# Designing a minibinder for gamma-glutamylcyclotransferase

The target is gamma-glutamylcyclotransferase from Spirulina.

Target sequence: MVDLFVYGTLKPGEMNYAAYCGDRPHSFEPAWVWGQLFHLPRQGYPALTPGQEKVEGILFHFDDPEVLAAIDPLETYEEGRSPLLNEYERQRQEIFSPAGTTLGEAWIYIMALSRVMAHGGIWIPSGRWSGIDHPPKGLTGAGLA

Starting binder: SREERRRALEELVIAWAEVAITDSHKLHKKIKAGDYAQARTVARLIRDTLEDIIRTIEALEAL

All structures and binding effects described here come from computer prediction, not laboratory measurement.

## Round 1

Problem: Asp52, on the binder's second helix, forms a salt bridge with target Arg42. Could lysine in its place boost predicted affinity?

Solution: No, it likely reduces binding, and no reliable pose emerges. Lysine probably turns attraction to the arginine into repulsion. The starting design remains the baseline, the best design so far.

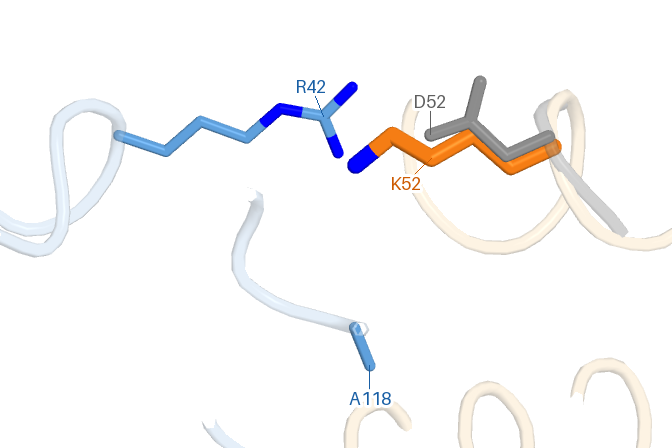
Lysine in place of Asp52, overlaid on the baseline pose near target Arg42, with the old side chain gray, the new orange and target residues blue. Each close-up shows one of several predicted models, with close polar atoms joined by dashes; only those that persist from model to model count as bonds in the text.

## Round 2

Problem: Leu45, on the same binder helix, rests against target Arg42 and Leu139. Would glutamate here be a predicted gain or loss?

Solution: A loss, so leucine stays. The binder's placement becomes uncertain, suggesting that this spot needs nonpolar surface more than a negative charge.

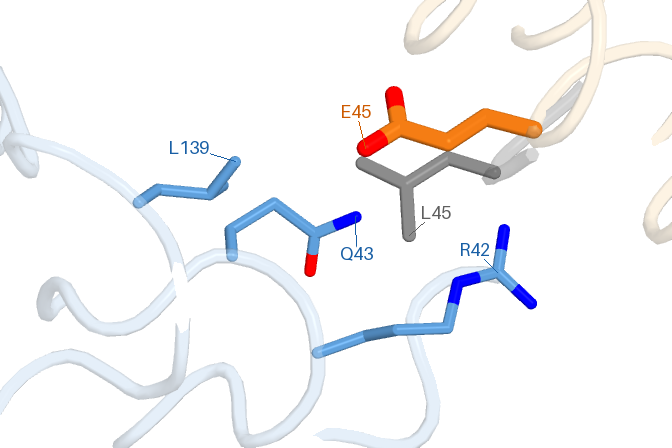
Glutamate in place of Leu45, with target Arg42, Gln43 and Leu139.

## Round 3

Problem: On the binder's first helix, Ile21 touches target Leu84, and Asp23 sits near the like-charged target Glu87. Binder Lys26 pairs with Glu87, hydrogen-bonds to target Tyr45 and touches Thr76 and Ala142. Classify the predicted effect on binding of threonine in place of Ile21, asparagine in place of Asp23 and arginine in place of Lys26.

Solution: Decreased, and all three are dropped. With no dependable pose, the contacts cannot show which is responsible.

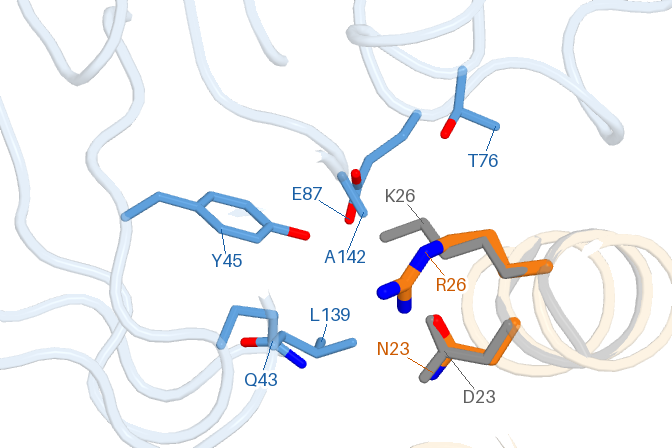
Arginine in place of Lys26 and asparagine in place of Asp23, overlaid on the baseline pose near target Tyr45 and Glu87.

## Round 4

Problem: His25, on the binder's first helix, hydrogen-bonds to target Arg81 and touches Leu85. Is a variant with tyrosine here expected to bind worse?

Solution: No, better, and it becomes the baseline. Tyrosine keeps the Arg81 bond, though not the Leu85 contact, and binder Lys29 gains a hydrogen bond to the backbone of target Pro73. The larger ring may seat this stretch of helix more favorably.

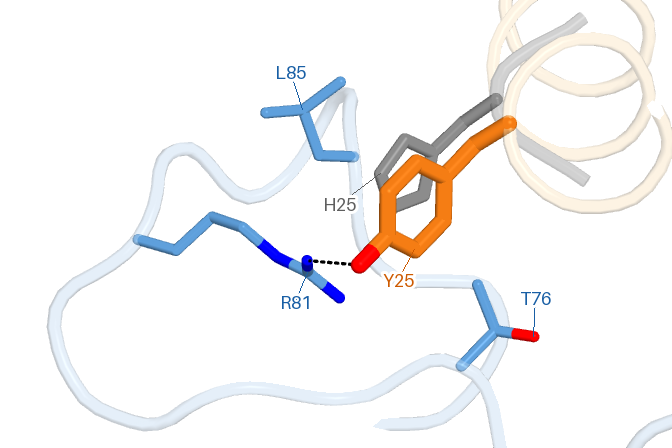
Tyrosine in place of His25, with target Arg81 and Leu85.

## Round 5

Problem: Val19, on the binder's first helix, nestles against target Arg115 and His119. Could leucine in its place raise predicted affinity?

Solution: No, it likely weakens binding, so valine stays. Leucine touches target Ala118 and His119 but leaves Arg115, suggesting that the shorter side chain fits this target helix better.

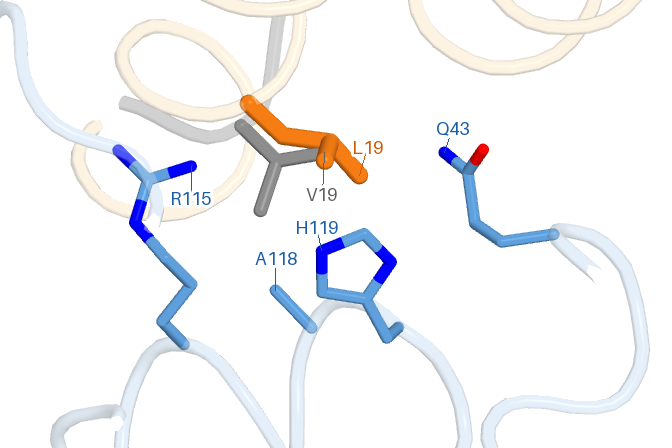
Leucine in place of Val19, with target Arg115, Ala118 and His119.

## Round 6

Problem: Binder Lys29 bonds to the backbone of target Pro73, while binder Leu45 touches target Arg42 and binder Asp48 grazes it. Would arginine in place of Lys29, tryptophan in place of Leu45 and phenylalanine in place of Asp48 be a predicted gain or loss?

Solution: Neither, and the baseline stands. Arg29 adds a hydrogen bond to target Thr76. Trp45 bonds to the target's Arg42 backbone and spreads over its Gln43, Tyr45, Leu139 and Ala142, while Phe48 leans on Arg42. However, binder Tyr25 loses its bond to target Arg81, which may offset these additions.

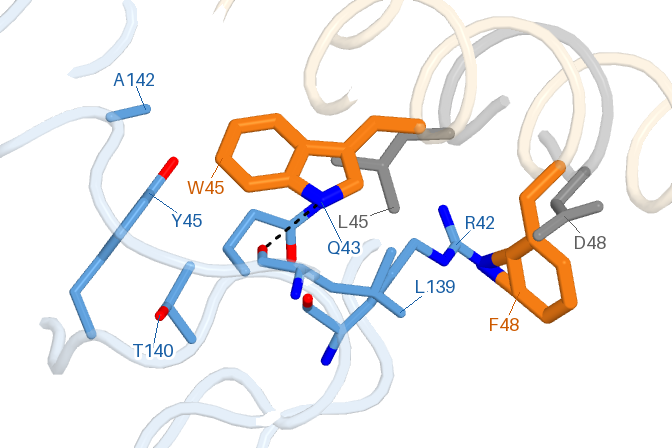
Tryptophan in place of Leu45 and phenylalanine in place of Asp48, with target Arg42, Gln43 and Leu139.

## Round 7

Problem: On the binder's second helix, Gln38 touches and hydrogen-bonds to target Thr140, and Asp52 pairs with target Arg42. Classify the predicted effect of asparagine in place of Gln38 and glutamate in place of Asp52.

Solution: About unchanged, so neither is kept. Asn38 retains a bond to the Thr140 backbone, but Glu52 finds no lasting partner. Elsewhere, binder Ile21 gains contact with target Leu84 and binder Lys29 loses its bond. The salt bridge appears dispensable in this combination.

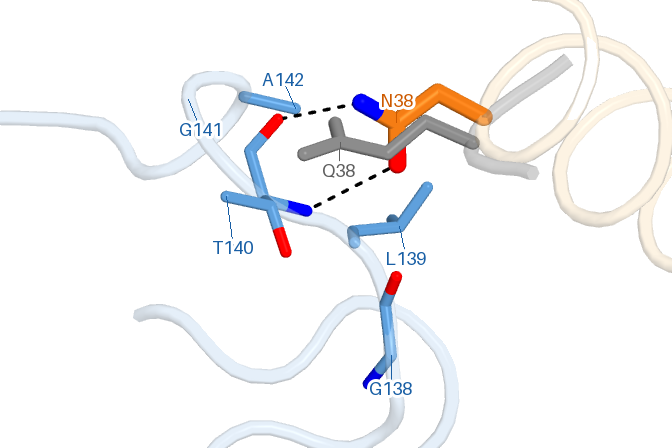
Asparagine in place of Gln38, with target Leu139 and Thr140.

## Round 8

Problem: On the binder's second helix, Leu45 lies against target Arg42 and Thr49 just brushes it. With tryptophan in place of Leu45 and leucine in place of Thr49, is the design expected to bind worse?

Solution: No, better, and both enter the baseline. Trp45 contacts target Gln43 and Leu144, while Leu49 makes no consistent target contact. The broad ring may cover these loops better and leucine may stabilize the helix, but neither mutation is tested alone.

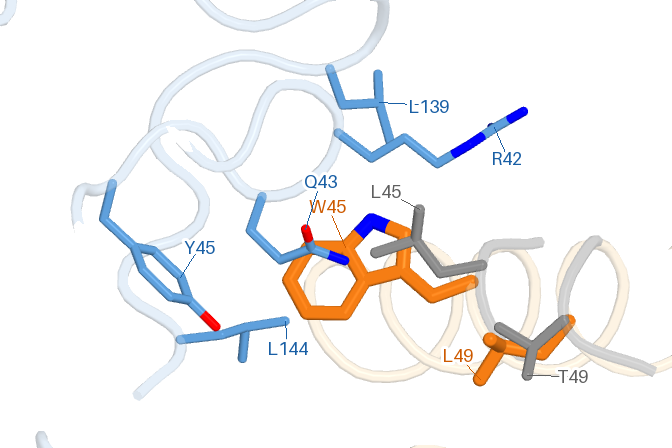
Tryptophan in place of Leu45 and leucine in place of Thr49, with target Arg42, Gln43 and Leu144.

## Round 9

Problem: Binder Tyr25 now hydrogen-bonds to target Arg81 and lies against both Arg81 and Leu85. Could restoring histidine boost predicted affinity?

Solution: No, it likely reduces binding, so tyrosine stays. Histidine keeps the hydrogen bond but loses the packing, which seems to matter in this baseline.

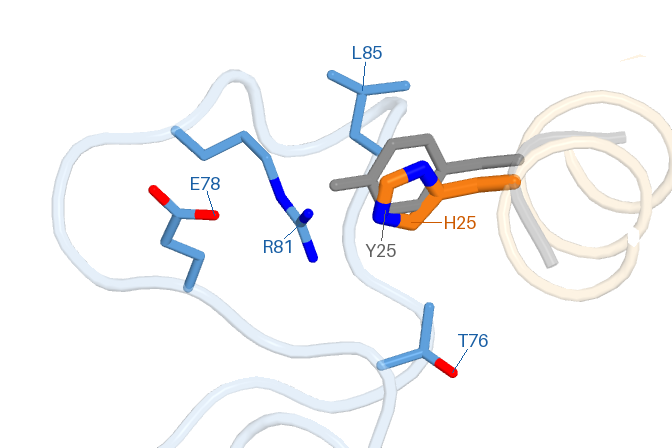
Histidine in place of Tyr25, with target Arg81 and Leu85.

## Round 10

Problem: Binder Ala15 grazes target Ser114 and Ala118, binder Lys26 engages target Tyr45, Thr76 and Glu87, and binder Val42 has no regular target contact. Would leucine in place of Ala15, arginine in place of Lys26 and serine in place of Val42 be a predicted gain or loss?

Solution: A large loss, and none is kept. No convincing pose forms. Leucine might crowd the target helix, or serine might loosen the binder's fold, but the cause is unresolved.

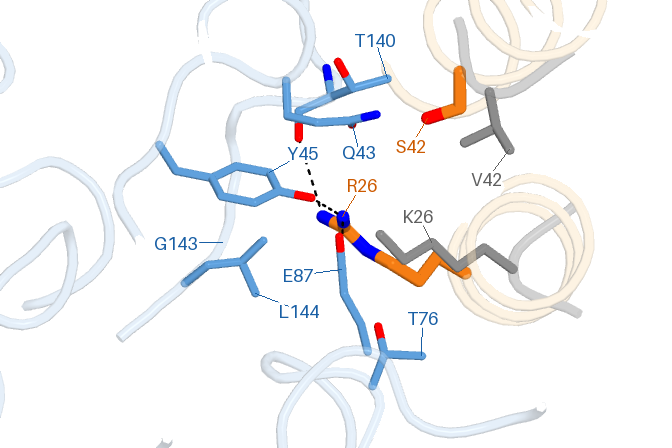
Arginine in place of Lys26 and serine in place of Val42, with target Tyr45, Thr76 and Glu87.

## Round 11

Problem: Binder Lys26 bonds to target Tyr45, touches Thr76 and pairs with Glu87. Classify the predicted effect of arginine in its place, with no other mutation.

Solution: Decreased, so lysine stays. Arginine keeps the Tyr45 bond and the salt bridge, and trades packing on Thr76 for a hydrogen bond. These contacts do not readily explain the drop.

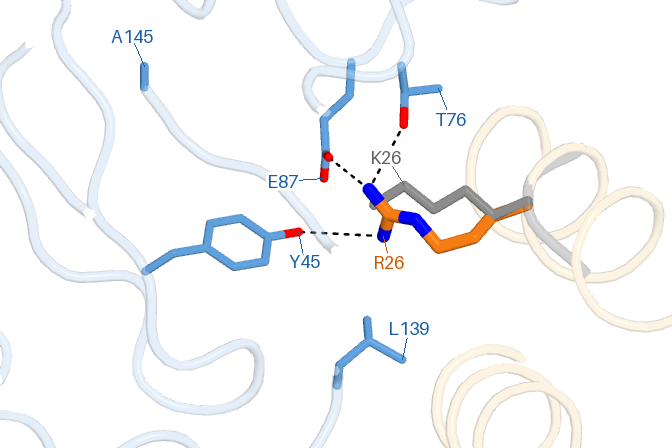
Arginine in place of Lys26, with target Tyr45, Thr76 and Glu87.

## Round 12

Problem: On the binder's first helix, Trp16 touches target Ala118 and bonds to its backbone. Binder Tyr25 engages target Arg81 and Leu85, and binder Lys26 engages target Tyr45, Thr76 and Glu87. With glutamine in place of Trp16, histidine in place of Tyr25 and arginine in place of Lys26, is binding expected to worsen?

Solution: No, it is predicted to improve greatly, and all three join the baseline. Gln16 still touches Ala118, His25 engages Arg81 and Leu85, and Arg26 holds all of lysine's partners while adding a bond to Thr76. Binder Leu12 and Ala15 gain contacts with target Met117 and Ser114. Binder Thr22 exchanges packing on target Leu85 and Arg115 for a backbone-to-backbone bond with Leu84.

His25 and Arg26 each fare worse alone, so context matters. Removing the bulky tryptophan may let the helix settle differently, but Gln16 is not tested separately.

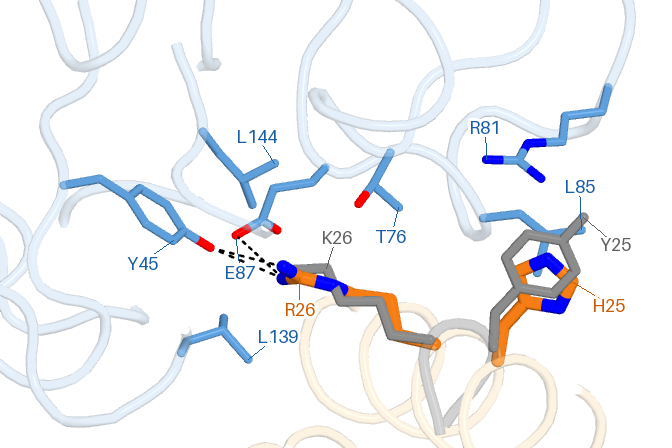
Arginine in place of Lys26 and histidine in place of Tyr25, with target Tyr45, Thr76, Arg81 and Glu87.

## Round 13

Problem: Binder Leu12, Gln16 and Asp48 touch target Met117, Ala118 and Arg42, respectively. Could methionine in place of Leu12, arginine in place of Gln16 and tryptophan in place of Asp48 boost predicted affinity?

Solution: No, binding likely falls sharply, and all are discarded. The pose becomes unreliable. Added bulk or positive charge may be responsible, but no single mutation can be blamed.

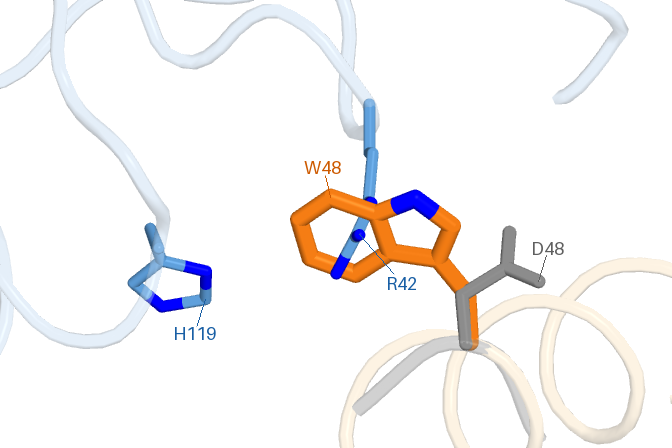
Tryptophan in place of Asp48, overlaid on the baseline pose near target Arg42 and His119.

## Round 14

Problem: Lys29, on the binder's first helix, now sits near target Arg81, another positive charge. Would histidine here be a predicted gain or loss?

Solution: Neither, so lysine stays. Histidine makes no steady contact, suggesting that the repulsion costs little.

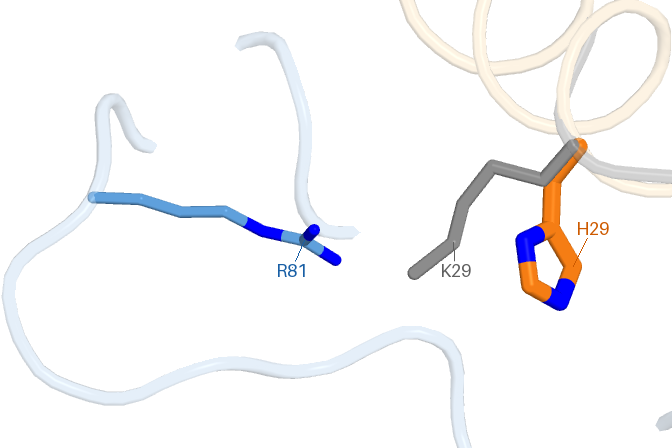
Histidine in place of Lys29, with target Arg81.

## Round 15

Problem: Binder Arg26 bonds to target Tyr45 and Thr76 and pairs with Glu87, while binder Lys29 lies near target Arg81. Classify the predicted effect of glutamine in place of both.

Solution: Roughly unchanged, and the baseline stands. Gln26 keeps only packing against Thr76, and Gln29 has no stable partner. The salt bridge may be worth less than it looks, or relief of repulsion may compensate.

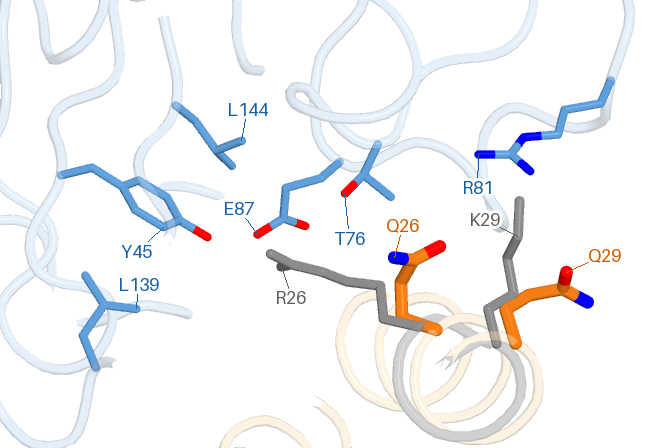
Glutamine in place of Arg26 and Lys29, with target Thr76, Arg81 and Glu87.

## Round 16

Problem: Binder Ile21 touches target Leu84, binder Arg26 engages target Tyr45, Thr76 and Glu87, and binder Asp48 touches target Arg42. With leucine in place of both Ile21 and Arg26, and asparagine in place of Asp48, is binding expected to worsen?

Solution: Yes, greatly, and none is kept. Leu21 only skims target Leu84 and Leu85, and Leu26 skims Thr76 and Ala142. Asn48 still touches Arg42, but binder Trp45 no longer does. Binder Thr22 swaps its backbone bond with target Leu84 for contact with Leu85. Several small losses may add up.

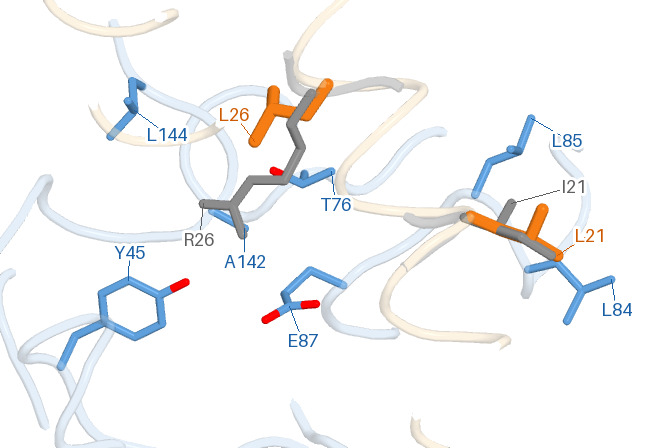
Leucine in place of Arg26 and Ile21, with target Thr76, Leu84 and Leu85.

## What the predictions favor

The best design comes from round 12, with a confidently modelled interface and far better predicted binding than the start. It differs from the start at Gln16, Arg26, Trp45 and Leu49.

Final binder: SREERRRALEELVIAQAEVAITDSHRLHKKIKAGDYAQARTVARWIRDLLEDIIRTIEALEAL

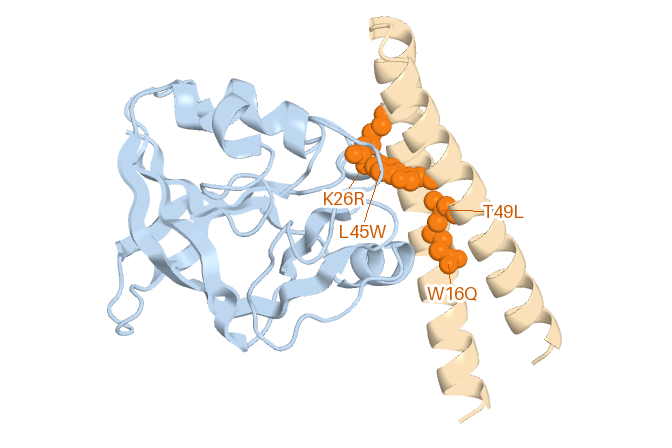
The final complex, with the target pale blue, the binder pale orange and side chains that differ from the start as orange spheres.

On the binder's first helix, the predictions favor compact side chains facing the target helix from Ser114 to His119: Ala15, Val19 and, in combination, Gln16. Binder Ile21 and Thr22 hold target Leu84. Binder position 25 suits a ring that hydrogen-bonds to target Arg81, and position 26 a long polar side chain near target Tyr45, Thr76 and Glu87. The best residues at these two depend on their neighbors, while position 29 is tolerant.

On the binder's second helix, the predictions favor a large hydrophobic residue at 45, against target Arg42, Gln43 and Leu139, and an acidic one at 52. They argue against glutamate at 45, lysine at 52 and leucine at 19, and against assuming that more contacts mean higher predicted affinity.